# Reading an antibody interface on a plasmid stabilization protein

One helical valine stands out at this site, because three residues of the starting antibody rest against it. It belongs to the target, a plasmid stabilization protein from Piscirickettsiaceae, and lies among both nonpolar and charged side chains.

Target sequence: MIQIILTVKARDDLVRLRQFLAEENQQAARKAMAVLVEAIDSLADFPEIGKSVDSLPDMRVLTKSFGKTGYKIYYRWIPSLTKVLILTIKHQKEH

Starting antibody Fv: VH: EVQLVESGGGLVQPGGSLKLSCAASGFIPYPYSINWVRQAPGKGLEWVARIDILYVFDDTYYADSVKDRFTISRDDSKNTAYLQMNNLKTEDTAVYYCARFSPPGRRPEQYWGQGTLVTVSS VL: QTVVTQEPSLTVSPGGTVTLTCGSSTGAVTTGNYANWVQQKPGQAPRGLIGSTSNRLSGTPARFSGSLLGGKAALTLSGVQPEDEAEYYCLLRLDDYDVFGGGTKLTVL

All structures and outcomes here are model predictions, not experimental results. HC and LC mark the antibody's heavy and light chains, each numbered sequentially rather than by an antibody scheme.

The valine is target Val37, and its partners are HC Pro31 in CDR-H1 and HC Leu54 and Tyr55 in CDR-H2. Each variant is built on the running best, initially the starting design.

## Variant 1

The mutations are HC Tyr55→Ile, HC Phe57→Met and LC Asp96→Gln. The tyrosine lies against target Ile4, Leu6, Val37 and Ile40, and the phenylalanine against target Leu14, Val15, Arg18 and Met33. The CDR-L3 aspartate hydrogen-bonds to target Gln27.

Together the changes sharply decrease predicted affinity. No reliable pose emerges, so lost aromatic packing is only a plausible cause.

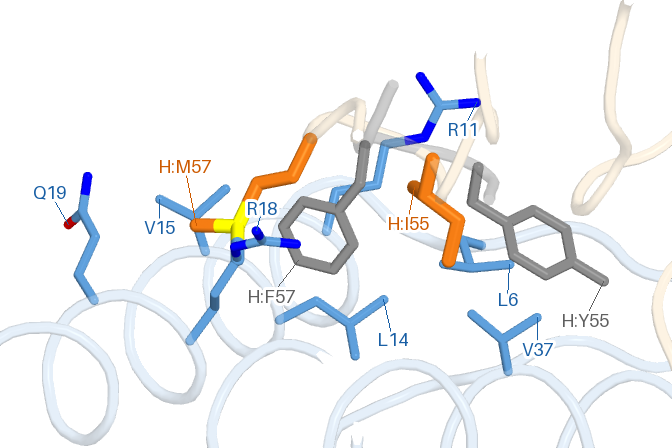
HC Tyr55→Ile and Phe57→Met near target Leu6, Leu14, Arg18 and Val37, with old side chains gray, new ones orange and target residues blue. Each close-up shows one of several predicted models, with close polar atoms joined by dashes; the text counts only contacts that most of the models share.

## Variant 2

This variant combines HC Leu54→Glu, Val56→Trp and Arg106→Lys. The leucine touches target Ala34 and Val37, and the valine touches target Arg11, Leu14 and Val15. The CDR-H3 arginine forms a salt bridge with target Asp41.

Modelled binding is greatly diminished, and the antibody cannot be placed with confidence. A charge beside nonpolar residues or an oversized indole could be responsible.

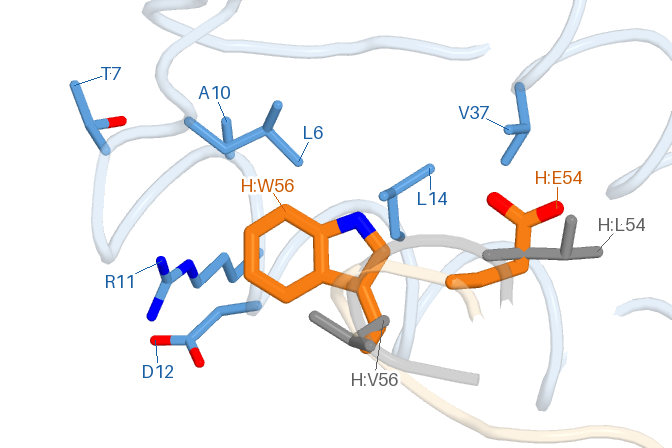
HC Val56→Trp and Leu54→Glu, laid onto the earlier pose, near target Arg11, Leu14 and Val37.

## Variant 3

HC Gln110→Asn shortens a CDR-H3 side chain that has no lasting contact with the target.

The predicted complex appears more stable, and this variant becomes the running best. The asparagine makes no steady contact either, so contacts do not explain the gain.

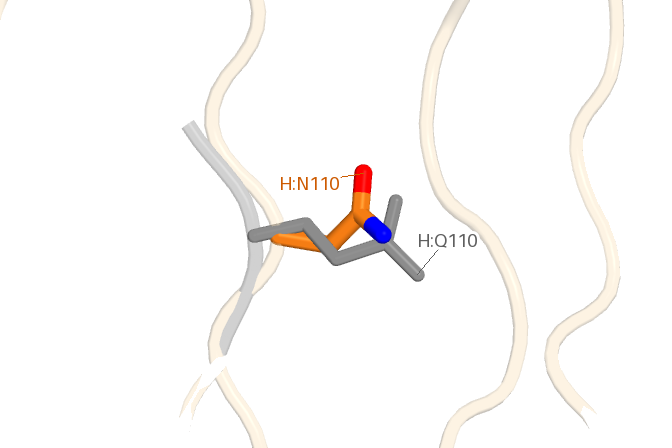
HC Gln110→Asn, with no target residue close enough to draw.

## Variant 4

HC Tyr55→Val replaces the ring that, in the running best, rests on target Leu6, Val37 and Ile40.

The computed verdict is strongly detrimental. Valine only grazes target Leu6, Arg11 and Val37, although HC Leu54 picks up target Ala34. Being nonpolar is apparently not enough, as this position also seems to need reach.

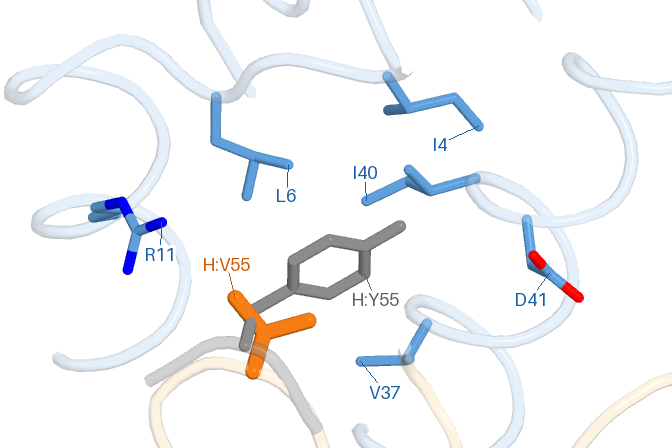
HC Tyr55→Val near target Leu6, Val37 and Ile40.

## Variant 5

HC Arg106→Ser removes a side chain that both leans on target Asp41 and pairs with its charge.

Predicted affinity goes down. Serine still hydrogen-bonds to that aspartate, but a short neutral donor is probably a poor substitute for a salt bridge and its accompanying packing.

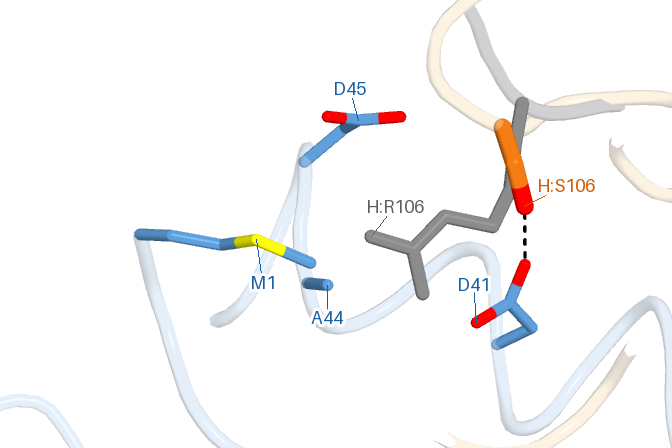
HC Arg106→Ser near target Asp41, Ala44 and Asp45.

## Variant 6

HC Pro103→Asn comes with LC Tyr34→Arg. The CDR-H3 proline has no steady target partner, and the CDR-L1 tyrosine brushes target Glu38.

Modelled binding is about level with the running best, which is retained. The asparagine packs against and hydrogen-bonds to target Asp41, while the arginine forms a salt bridge with target Glu38. Stripping water from these polar groups may cost as much as their new bonds return.

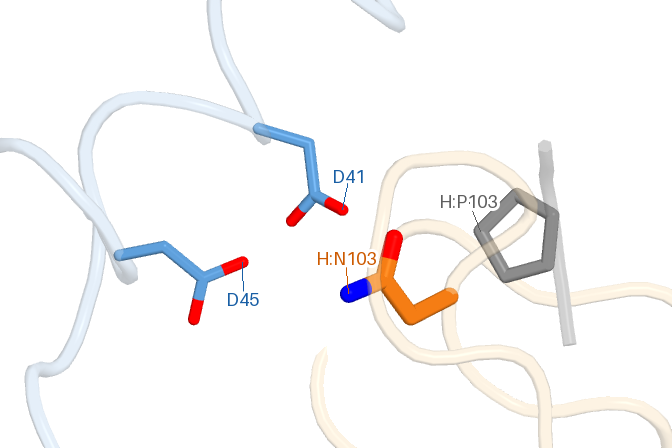
HC Pro103→Asn near target Asp41 and Asp45.

## Variant 7

HC Tyr55→His changes the ring that covers target Leu6, Val37 and Ile40.

The change greatly decreases predicted affinity. Histidine keeps the first two contacts but loses target Ile40. Its smaller, more polar ring probably matches this hydrophobic patch poorly.

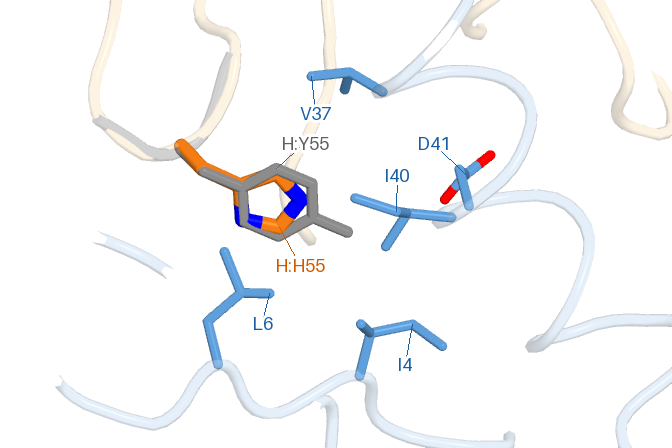
HC Tyr55→His near target Leu6, Val37 and Ile40.

## Variant 8

HC Pro31→Ala alters the CDR-H1 residue that sits against target Val37 and Asp41.

Computed binding is severely diminished, with no dependable pose. Proline both offers a packing surface and restricts the backbone, and losing either property could explain the result.

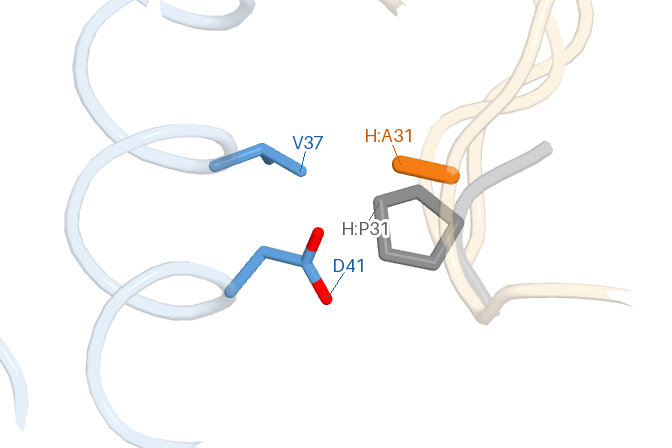
HC Pro31→Ala near target Val37 and Asp41.

## Variant 9

HC Asp58→Glu in CDR-H2 accompanies HC Pro103→Leu in CDR-H3. Neither original residue consistently touches the target.

The modelled complex appears about as stable as the running best, and the pair is not kept. The glutamate finds no partner, the leucine skims target Asp41, and HC Leu54 gains contact with target Ala34. Both mutated positions seem fairly tolerant.

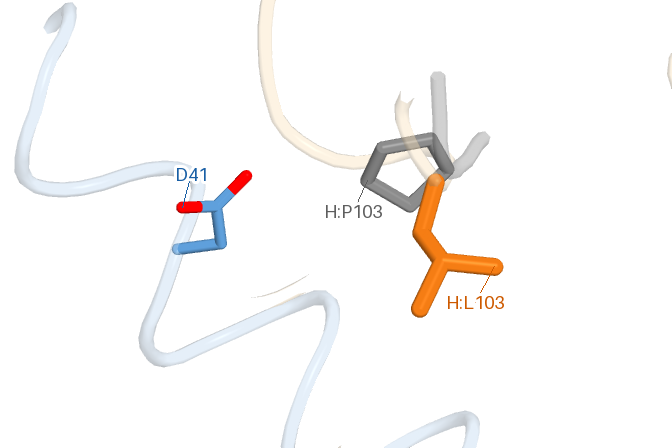
HC Pro103→Leu near target Asp41.

## Variant 10

HC Tyr55→Phe is paired with LC Tyr97→Gly. The HC tyrosine contacts target Leu6, Val37 and Ile40, whereas the LC one, in CDR-L3, has no steady contact.

The prediction judges the pair detrimental. Phenylalanine keeps all three contacts and adds target Ile4, and glycine makes none, so contacts do not account for the loss. The missing hydroxyl or a looser CDR-L3 might.

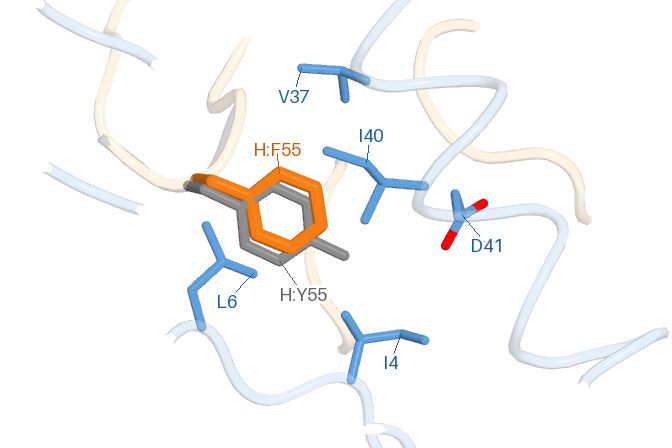
HC Tyr55→Phe near target Ile4, Leu6, Val37 and Ile40.

## Variant 11

Here the mutations are HC Pro31→Ser and Phe57→Tyr. The proline meets target Val37 and Asp41, and the phenylalanine meets target Leu14, Val15, Arg18 and Met33.

Expected affinity falls. Serine scarcely reaches target Val37, while tyrosine keeps target Val15 and Arg18 and hydrogen-bonds to the former's backbone. The pose shifts, with HC Tyr30 taking over target Val37 and Ile40 from CDR-H2. Added polarity at either position may disturb the original packing.

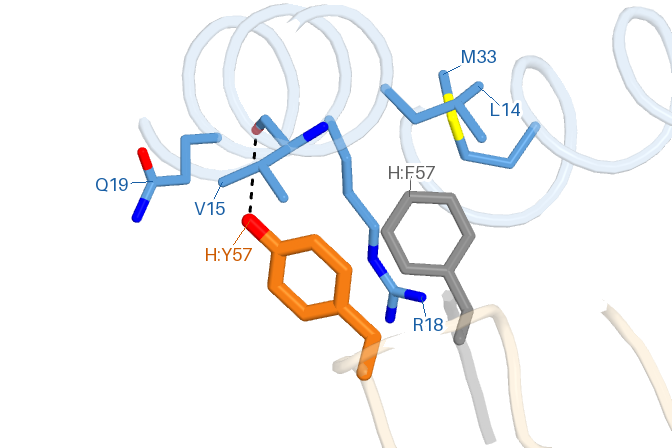
HC Phe57→Tyr near target Leu14, Val15, Arg18 and Met33.

## Variant 12

HC Tyr30→Arg joins HC Ser102→Gly and Pro108→Gly. The CDR-H1 tyrosine lightly touches target Asp41, and the two CDR-H3 residues have no regular target contact.

Predicted binding rises, making this the running best. HC Arg30 forms salt bridges with target Asp41 and Asp45 and hydrogen-bonds to the former's backbone. HC Ile28 gains target Met1, while HC Arg106 releases target Asp41. A cation between two acids is a likely benefit, though the glycines, which contact nothing steadily, may help indirectly.

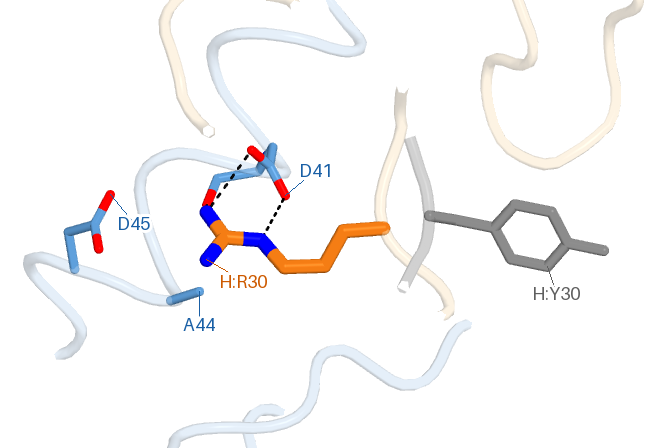
HC Tyr30→Arg near target Asp41, Ala44 and Asp45.

## Variant 13

This variant carries HC Arg30→Tyr, Pro31→Phe and Phe57→Gln. On the target, the arginine holds Asp41 and Asp45, the proline touches Val37 and Asp41, and the phenylalanine covers Leu14, Val15, Arg18 and Met33.

The changes decrease predicted affinity steeply. In a shifted pose, tyrosine lies on target Leu6 and Arg11, the new phenylalanine on target Leu6, Val37 and Ile40, and glutamine on target Arg18 alone. This packing apparently cannot replace the lost salt bridges and CDR-H2 contacts.

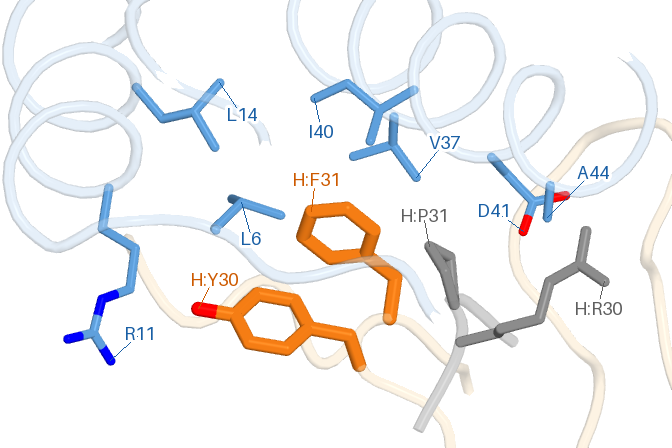
HC Arg30→Tyr and Pro31→Phe near target Leu6, Arg11, Val37 and Ile40.

## Variant 14

HC Tyr32→His in CDR-H1 and LC Asp98→Ser in CDR-L3 replace residues without persistent target contacts.

Modelled binding is enhanced, and both mutations enter the running best. Neither new residue engages the target steadily, and LC Tyr34 loses a hydrogen bond to target Glu38, so the contacts leave this gain unexplained.

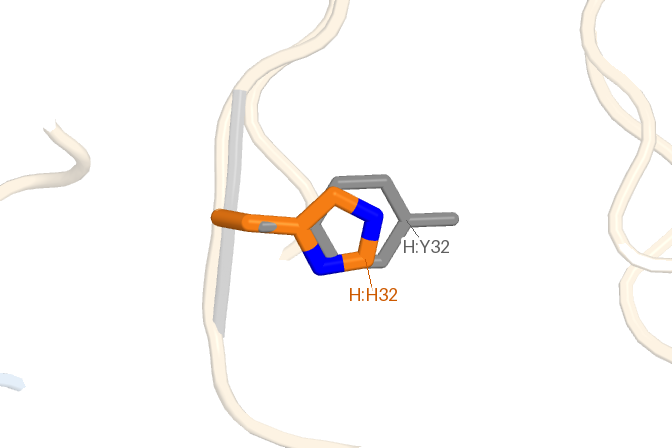
HC Tyr32→His, with no target residue close enough to draw.

## Variant 15

HC Arg30→Asp is combined with HC Asp59→Ala. The arginine pairs with target Asp41 and Asp45. The CDR-H2 aspartate pairs with target Arg18 and rests against target Arg30.

The predicted complex appears far less stable than the running best, and its pose is uncertain. Both mutations remove salt-bridge partners, and the new aspartate may also be repelled by the target's acids.

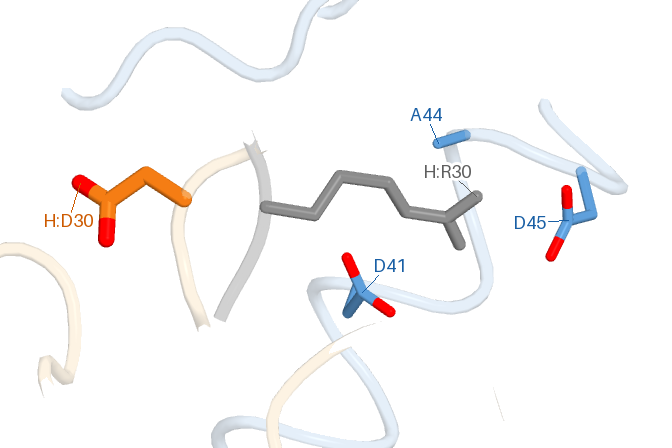
HC Arg30→Asp, laid onto the earlier pose, near target Asp41, Ala44 and Asp45.

## Variant 16

The mutations are HC Val56→Leu and Arg106→Asp. The valine fits against target Arg11, Leu14 and Val15, while the arginine now just brushes target Glu38 and Ser42.

The computed effect is detrimental. Leucine loses target Val15, and aspartate has no steady contact. HC Arg30 also loses its hydrogen bond to the target backbone, and HC Tyr55 leaves target Ile4. Altered packing or extra negative charge near an acidic surface could be the cause.

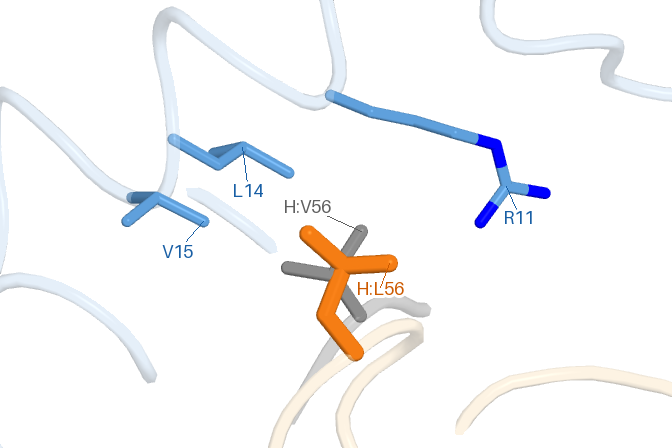
HC Val56→Leu near target Arg11, Leu14 and Val15.

## Variant 17

HC Arg30→Thr, Pro31→Ala and Leu54→Ile arrive together. On the target, the arginine bridges Asp41 and Asp45, the proline contacts Val37 and Asp41, and the leucine contacts Ala34 and Val37.

Predicted affinity drops sharply. The antibody shifts, and threonine hydrogen-bonds to target Gln3 and the backbone of target Ile4. Alanine grazes target Asp41, and isoleucine keeps only target Val37. The alanine, damaging alone in variant 8, probably contributes, as may the lost salt bridges.

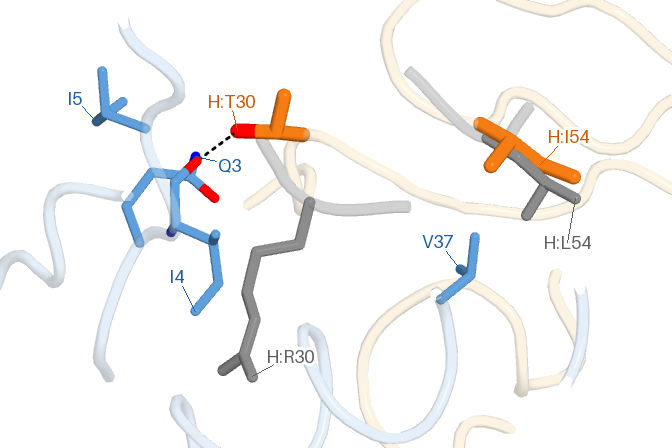
HC Arg30→Thr and Leu54→Ile near target Gln3, Ile4 and Val37, with the old binder laid onto the new pose.

## Variant 18

HC Arg30→Glu accompanies LC Tyr34→Arg. The HC arginine pairs with target Asp41 and Asp45, and the LC tyrosine makes slight contact with target Glu38.

Computed binding is down against the running best. Glutamate hardly touches target Asp41, the new arginine only skims target Glu38, and packing on target Met1 and Ile4 is lost. Charge reversal beside the two aspartates is the likeliest explanation.

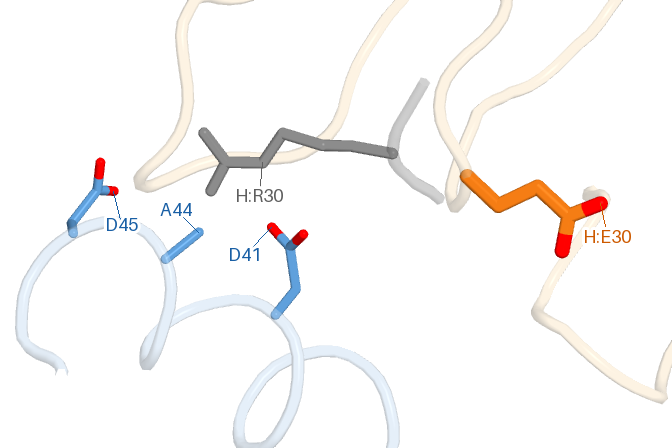
HC Arg30→Glu near target Asp41, Ala44 and Asp45.

## The final design

Variant 14 is the overall best, with a confidently modelled interface and predicted binding far better than the start. It carries HC Tyr30→Arg, Tyr32→His, Ser102→Gly, Pro108→Gly and Gln110→Asn, plus LC Asp98→Ser.

Final sequence: VH: EVQLVESGGGLVQPGGSLKLSCAASGFIPRPHSINWVRQAPGKGLEWVARIDILYVFDDTYYADSVKDRFTISRDDSKNTAYLQMNNLKTEDTAVYYCARFGPPGRRGENYWGQGTLVTVSS VL: QTVVTQEPSLTVSPGGTVTLTCGSSTGAVTTGNYANWVQQKPGQAPRGLIGSTSNRLSGTPARFSGSLLGGKAALTLSGVQPEDEAEYYCLLRLDDYSVFGGGTKLTVL

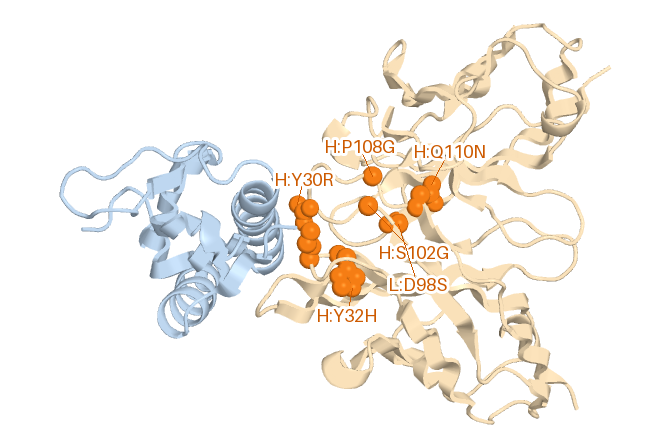
The whole final complex, with the target pale blue, the binder pale orange and side chains that differ from the start as orange spheres.

## What this target wants

The predictions favor a nonpolar core with matched charges around it. Single mutations give the clearest support to tyrosine at HC 55, spanning target Leu6, Val37 and Ile40, and proline at HC 31, against target Val37 and Asp41. Hydrophobic HC Leu54, Val56 and Phe57 complete the core, though they are changed only in combinations.

Target Asp41 and Asp45 appear to favor arginine. In the final model, HC Arg30 pairs with both, and HC Arg107 with the first. Conversely, target Arg18 and Lys31 meet aspartates, HC Asp59 and LC Asp95, while LC Asp96 hydrogen-bonds to target Gln27.

The predictions argue against smaller side chains at HC 55, replacing HC Pro31, and acids facing the target's acidic patch. Extra contacts do not guarantee better modelled binding, and loop mutations without steady target contact can still improve it.